The starting design is an antibody Fv that sits across strands and helices of its target, a type II toxin-antitoxin system HicB family antitoxin from Chloroflexota.

Target sequence: MDRIIYSIEESILDGTYQAYCPELIITSFGDTSDEAKESLRREIGSYLEDCEELGVLDDVLIEAGFYDNDEVWMSSLVTPPKEPKITII

Starting design: VH: EVQLVQSGAEVKKPGSSVKVSCKASGYSFRRSRISWVRQAPGQGLEWMGEIYIKYDQTYYAQKFQGRVTITADESTSTAYMELSSLRSEDTAVYYCARPSLYQRGALAYWGQGTLVTVSS VL: NFMLTQPHSVSESPGKTVTISCTRSSGDISRNGVQWYQQRPGSAPTTVIYRGIFRPSGVPDRFSGSIDSSSNSASLTISGLKTEDEADYYCQSQDLFGLIRVFGGGTKLTVL

Folding the sequences together gives this model.
């Protein structure tokens, strides 16, 4: 189970909230901002599990600009947070 | 292995509609996105639209908005593209295509193409 | 809304190097990356570069991609040209949130 810290970009279109992870090119949706972000978290988790099952996880993360700082995979697009880290199961 | 198998060639009259199918096999149809791309004879690739199957959300190129409908049936792992009010300039090969887990951003898998001929 | 502009054709001799450009009219070309597809006559396209610089498994390493943020362009470079590289090449990118795809007009590569 890898821990990953990634970017989230949000938008609203016709009352539907969108959450986007630019590193992984994954979009998710919800009726609220929180629902869209939680849906994105689950989509990313499922995606990374599939990549691990296929043996391509590290390659995908390195290609997406993540680096391993011995605790988590950190996005190069994210300034190290002063807030609690996001854990993906 | 991922495969996309499309329905056979069709000959249509102007003003009618066509519905092309794209049966997917391999990994996770529900979590897939399926694009439709067409190519008129001697012309370039033209993106028509894409469906996010899990969310039943579709996005279309402005040129086709109002004439194209993209759908999916999870029980048969089949996506469909329907183009209405056909004209002679809609004569083209129509492809379905989907991303892979690895080649993020790319349409990594393509169907064999379906020739739709619109003639009077 | 944006456009991707490619040269209509390029040609070069076997063993030489060719570069095909792809310029994005608006928005940052480096954000969602650029895909390059090869299409031989009568066949569906195949991916030769994704996200600007990455090669799928099975694509020869003489295919390479690059991004130039200052000119808002991408390039596909094919070194050691072979006659089998003669094909049409398309660049492709996505809008800000990855919802809309746009193809370039295509470039016919002739290997003389």

All structures and binding effects here are model predictions, and none is an experimental finding. Residues are numbered sequentially along each chain, without an antibody numbering scheme.

Heavy-chain Arg31 and Lys54 form salt bridges with target Asp50 and Glu43, and heavy-chain Tyr52, Tyr55 and Tyr59 gather around target Phe29. CDR-H3 lies against target Leu24, Tyr47 and Val56. The light chain meets target Glu9 and Tyr20 on the strands and Glu63 on a helix. Each candidate is compared with the baseline, the best design so far.

## Light-chain Phe54Val

In which direction does light-chain Phe54Val shift affinity? Downward, by prediction. This CDR-L2 phenylalanine rests against target Glu63. With valine, the model cannot place the binder reliably, so contacts cannot explain the result, though a short, branched side chain may fit poorly here. Phenylalanine stays.

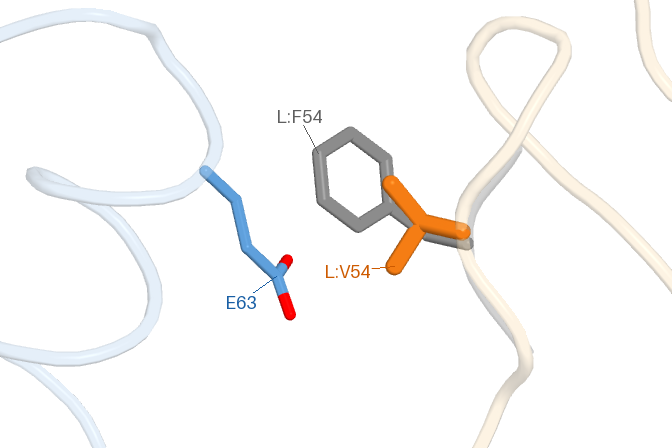
Light-chain Phe54Val is overlaid on the baseline pose near target Glu63, with the old side chain gray, the new one orange and the target blue. Throughout, dashed lines are the polar contacts of just the one model drawn; some don't hold up in repeat predictions, and the text doesn't count them.

## Heavy-chain Arg104Trp

Would heavy-chain Arg104Trp bind more weakly than the baseline, or more strongly? More weakly, the model predicts. The CDR-H3 arginine hydrogen-bonds to the backbone of target Glu23 and lies against target Leu24, Tyr47 and Ala64. The candidate yields no trustworthy pose, so it is only an inference that a rigid double ring cannot fit where a flexible chain does. Arginine is kept.

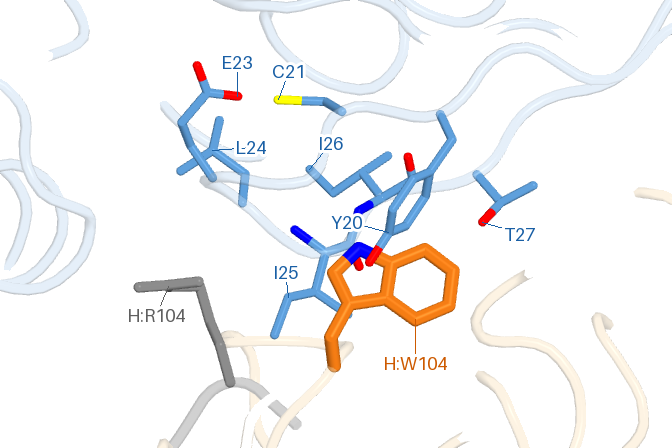
Heavy-chain Arg104Trp is overlaid on the baseline pose beside the target stretch from Tyr20 to Thr27.

## Heavy-chain Tyr102Val

Is heavy-chain Tyr102Val deleterious to binding? No, it is predicted to be advantageous. At this CDR-H3 position, both residues touch target Val56, while elsewhere light-chain Arg51 loses its hydrogen bond to the backbone of target Glu63. The contacts do not explain the gain, although a compact hydrophobic group may be all this spot needs. The substitution enters the baseline.

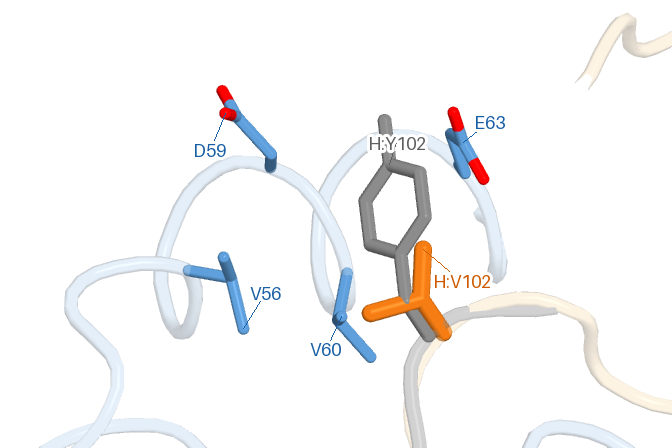
Heavy-chain Tyr102Val is shown with target Val56, Asp59, Val60 and Glu63.

## Heavy-chain Gly105Met

Which way does affinity move with heavy-chain Gly105Met? It is expected to drop. The CDR-H3 glycine only grazes target Ile25, whereas methionine packs against it. Next door, however, heavy-chain Arg104 gains contact with target Tyr47 but loses target Ala64 and its bond to the target Glu23 backbone, which light-chain Arg51 now takes up. The added bulk may cost more in rearrangement than it earns in packing. Glycine remains.

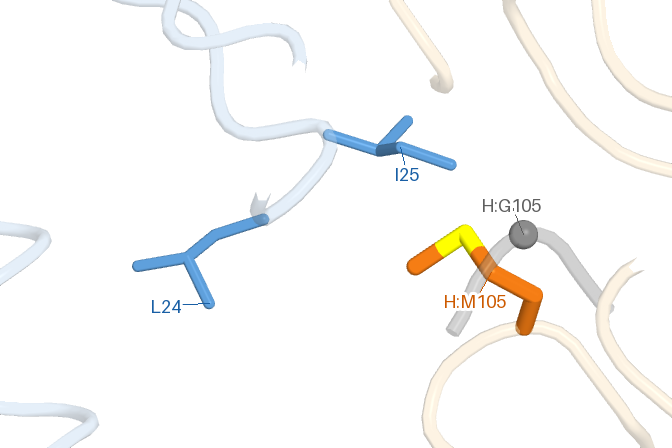
Heavy-chain Gly105Met appears beside target Leu24 and Ile25.

## Light-chain Phe97Gln

Does light-chain Phe97Gln make a weaker binder or a stronger one? A stronger one, according to the model. The CDR-L3 phenylalanine covers target Glu9, Glu10, Ser11 and Tyr20, and its backbone hydrogen-bonds to target Thr27. Glutamine trades these for a bond from its backbone to target Gln18, against which light-chain Leu99 now settles. The loop may sit better on this largely polar surface without the ring. Glutamine is carried forward.

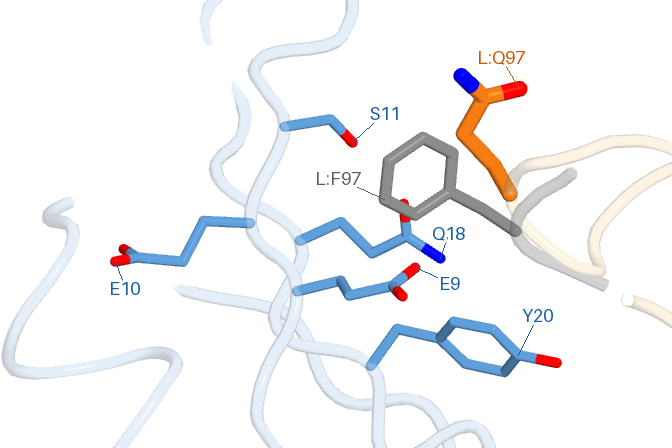
Light-chain Phe97Gln is shown with target Glu9, Glu10, Ser11, Gln18 and Tyr20.

## Light-chain Gly98Ile

Does light-chain Gly98Ile harm binding? Yes, the computed effect is deleterious. This CDR-L3 glycine brushes target Tyr20, and isoleucine finds no lasting partner. Light-chain Leu96 gains contact with target Tyr20, but light-chain Gln97 loses its bond to target Gln18, which suggests an unfavorable shift of the loop. The baseline stands.

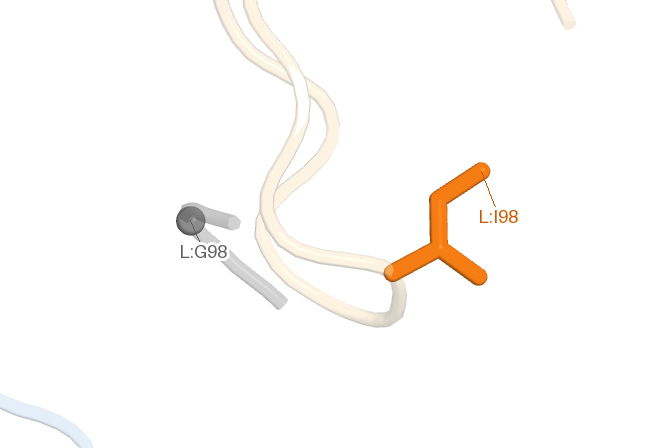
Light-chain Gly98Ile is shown with the baseline overlaid on the new pose and no target residue close enough to draw.

## Heavy-chain Arg104Met

Where does heavy-chain Arg104Met take affinity? In neither direction; it is predicted to stay about the same. In the current baseline, arginine bonds to the target backbone at Glu23 and Glu63 and touches target Leu24 and Ala64. Methionine gives up those bonds but packs against target Leu24, Val60, Glu63 and Ala64. Light-chain Asn32 and Arg51 also gain bonds to target Tyr20 and the Glu23 backbone, respectively. These gains plausibly offset the loss, and arginine stays.

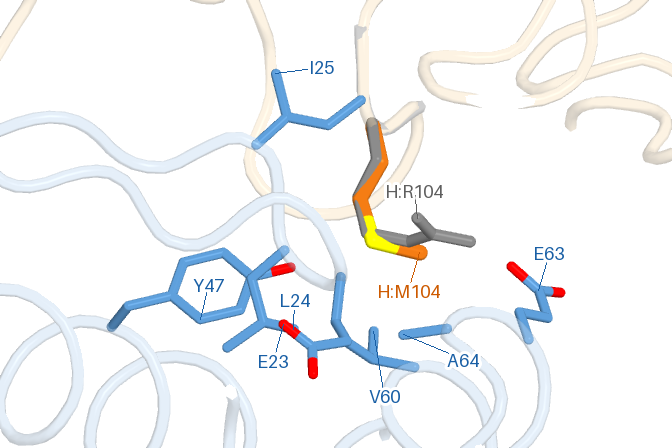
Heavy-chain Arg104Met is shown among target residues including Glu23, Leu24, Val60, Glu63 and Ala64.

## Heavy-chain Lys54Ile

Would heavy-chain Lys54Ile loosen binding or tighten it? The prediction is that it loosens. This CDR-H2 lysine forms a salt bridge with target Glu43, which the uncharged isoleucine scarcely reaches. A bond gained between light-chain Asn32 and target Tyr20 apparently cannot make up for the charge pair. Lysine is retained.

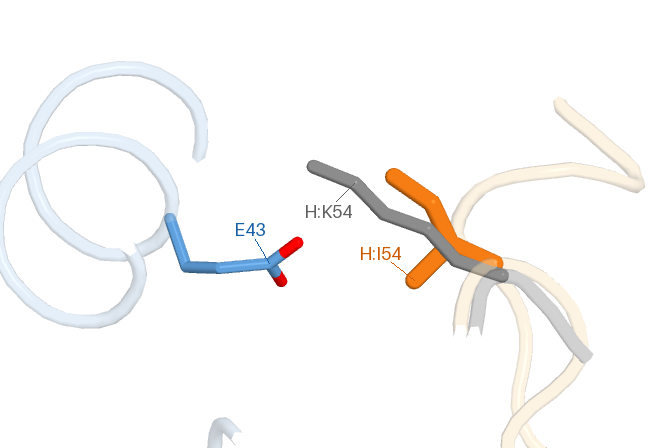
Heavy-chain Lys54Ile appears with target Glu43.

## Light-chain Leu99Met

Is light-chain Leu99Met detrimental to binding? Yes, and the predicted loss is large. In CDR-L3, leucine lies against target Gln18 and Phe29, whereas methionine holds no consistent contact. Heavy-chain Tyr55 also leaves target Ser28, although light-chain Asn32 and Arg51 gain hydrogen bonds. Both side chains are hydrophobic, so leucine's branched shape is probably what matters. The baseline keeps it.

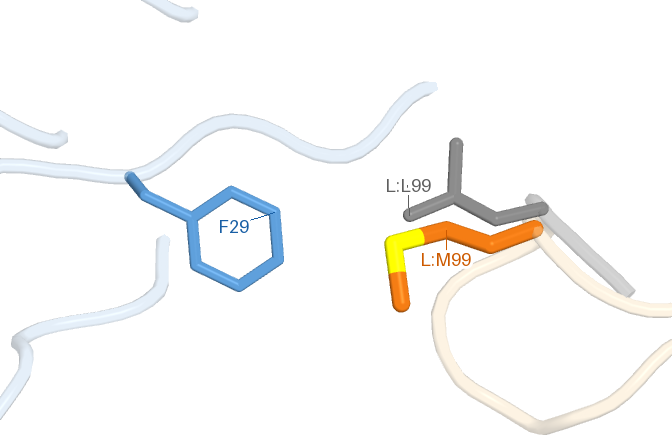
Light-chain Leu99Met is shown near target Phe29, with the baseline overlaid on the new pose.

## Light-chain Gly98Thr

In which direction does light-chain Gly98Thr push affinity? Steeply downward, in the model. Glycine's faint touch on target Tyr20 disappears, and threonine makes no stable contact. Light-chain Leu96 again meets target Tyr20, while light-chain Leu99 loses target Gln18 and heavy-chain Tyr52 loses target Thr27. Like isoleucine, threonine branches at its beta carbon, right beside the backbone, which may distort this loop. Glycine stays.

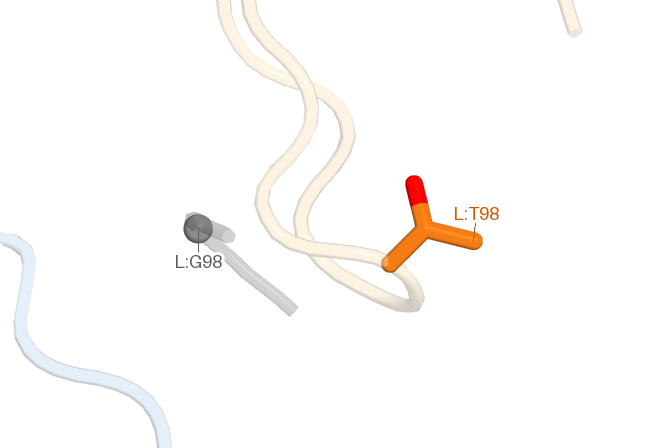
Light-chain Gly98Thr is shown with the baseline overlaid on the new pose and no target residue within drawing range.

## Heavy-chain Tyr55Leu

Is the heavy-chain Tyr55Leu candidate weaker than the baseline, or stronger? Far weaker, by prediction. The CDR-H2 tyrosine packs against target Ser28, Phe29 and Glu43 and hydrogen-bonds to that glutamate, which leucine merely skims. Among other shifts, heavy-chain Tyr52 gains a bond to target Glu43 but leaves target Thr27 and Phe29. Hydrophobicity alone seems unable to replace a ring tipped with a hydroxyl. The baseline is unchanged.

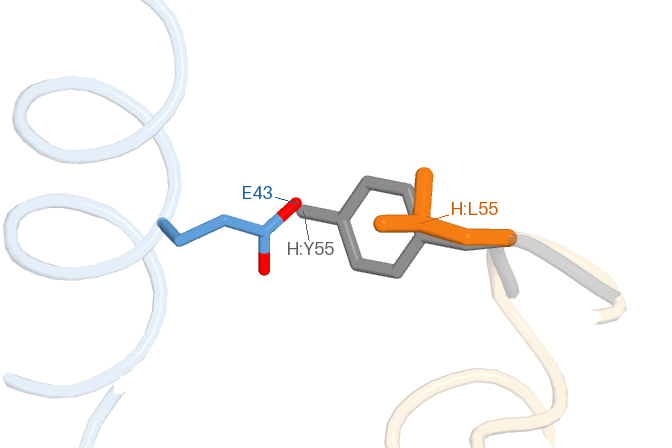
Heavy-chain Tyr55Leu is shown near target Glu43, with the baseline overlaid on the new pose.

## Heavy-chain Arg33Glu

Does binding suffer with heavy-chain Arg33Glu? No, it is predicted to improve. This CDR-H1 arginine hardly meets target Ile25, and glutamate has no steady contact, so the effect looks indirect. Heavy-chain Leu101 gains packing with target Cys51. Heavy-chain Arg104 leaves target Glu23, Glu63 and Ala64 to lie against target Ile25 and bond to its backbone. Reversing the charge may let CDR-H3 settle more favorably. Glutamate joins the baseline.

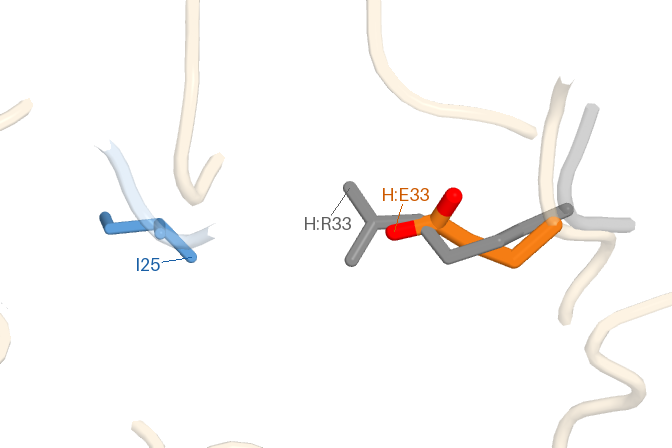
Heavy-chain Arg33Glu appears with target Ile25.

## Heavy-chain Tyr55Ile

Which way does heavy-chain Tyr55Ile send affinity? Down, the model predicts. Isoleucine preserves tyrosine's packing with target Ser28 and Phe29 but loses target Ser39 and Glu43, hydrogen bond included. Light-chain Arg51 gains contact with target Ile25. Tyrosine spans from strand to helix, and covering only the strand appears insufficient. Tyrosine stays.

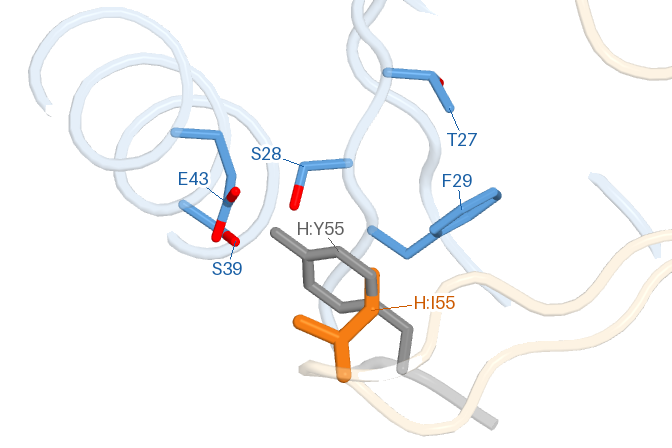
Heavy-chain Tyr55Ile is shown with target Thr27, Ser28, Phe29, Ser39 and Glu43.

## Light-chain Phe54Asn

Would light-chain Phe54Asn bind more weakly or more strongly? Probably neither; predicted binding is roughly equal. Asparagine rests against target Glu63 as phenylalanine does, while light-chain Arg51 trades target Ala64 for Ile25. The ring therefore seems dispensable, and valine's poorer result, on an earlier baseline, may reflect its shape. Phenylalanine is kept.

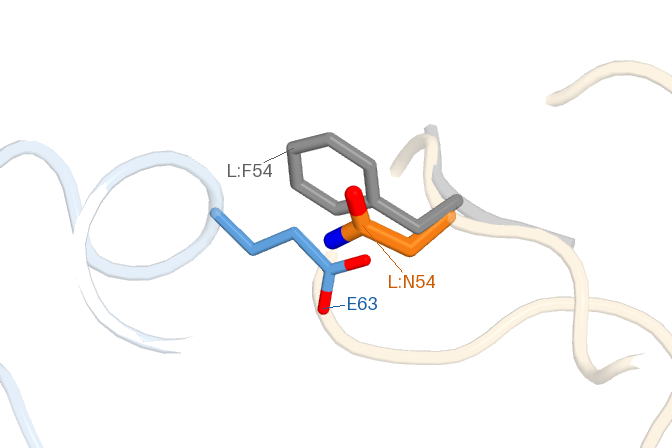
Light-chain Phe54Asn appears beside target Glu63.

## Heavy-chain Tyr55Asp

Is heavy-chain Tyr55Asp deleterious? Yes, binding is expected to weaken. Of tyrosine's partners, aspartate keeps only target Phe29. Heavy-chain Lys54 loses its salt bridge with target Glu43 and bonds to target Ser28 instead, while heavy-chain Arg31 gains contact with target Glu43 and Ser46. Besides being short, aspartate brings a negative charge near the target glutamate, which may upset the charge pairing. The baseline holds.

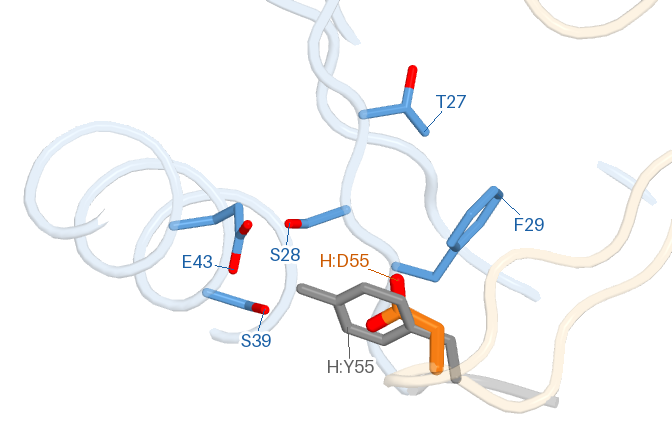
Heavy-chain Tyr55Asp is shown with target Thr27, Ser28, Phe29, Ser39 and Glu43.

## Light-chain Gly98Tyr

How does affinity shift with light-chain Gly98Tyr? In neither direction, as far as the model can tell. Where glycine brushes target Tyr20, tyrosine brushes target Leu13. Heavy-chain Tyr55 gains bonds to target Ser28 and Ser39, while light-chain Asn32 and Gln97 lose theirs to target Tyr20 and Gln18. A large residue is thus tolerated on this baseline, which points to beta branching, more than size, as the likely trouble with isoleucine and threonine. Glycine remains.

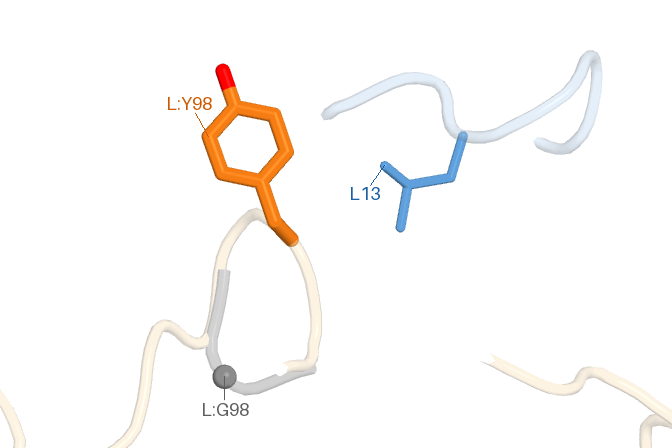
Light-chain Gly98Tyr is shown near target Leu13, with the baseline overlaid on the new pose.

## What the target asks of a binder

The best design carries heavy-chain Arg33Glu and Tyr102Val with light-chain Phe97Gln, and it is predicted to bind far better than the start.

Final design: VH: EVQLVQSGAEVKKPGSSVKVSCKASGYSFRRSEISWVRQAPGQGLEWMGEIYIKYDQTYYAQKFQGRVTITADESTSTAYMELSSLRSEDTAVYYCARPSLVQRGALAYWGQGTLVTVSS VL: NFMLTQPHSVSESPGKTVTISCTRSSGDISRNGVQWYQQRPGSAPTTVIYRGIFRPSGVPDRFSGSIDSSSNSASLTISGLKTEDEADYYCQSQDLQGLIRVFGGGTKLTVL

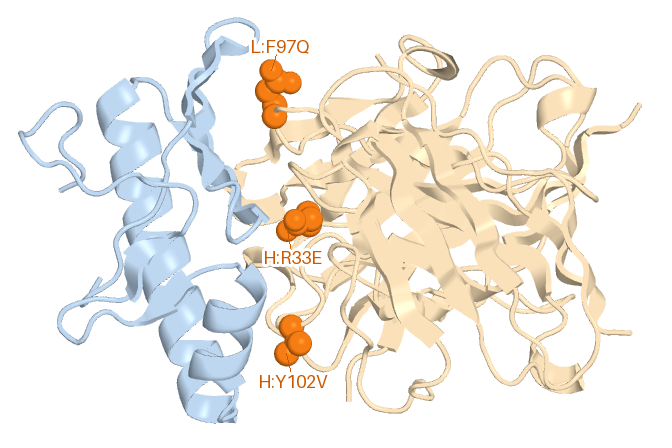
The final complex shows the target in pale blue, the binder in pale orange and the substituted side chains as orange spheres.

The predictions favor an interface built around target Phe29 and Glu43. That means tyrosine at heavy-chain 55 for reach and hydrogen bonding, a positive charge at heavy-chain 54, and leucine at light-chain 99 against target Gln18 and Phe29. Heavy-chain Leu101 against target Tyr47 and the salt bridges from Arg31 of each binder chain also persist, though no candidate tests them.

Around this core, the model prefers a long, flexible arginine or methionine at heavy-chain 104, compact valine at heavy-chain 102 and glycine at heavy-chain 105. It also favors polar glutamine at light-chain 97 and glutamate over arginine at heavy-chain 33. Light-chain 54 accepts phenylalanine or asparagine.

The predictions argue against shorter side chains at heavy-chain 55, tryptophan at heavy-chain 104, methionine at heavy-chain 105 or light-chain 99, and beta-branched residues at light-chain 54 and 98. They also favor judging a substitution by the whole interface, since a side chain that touches less of the target can still improve how its neighbors sit.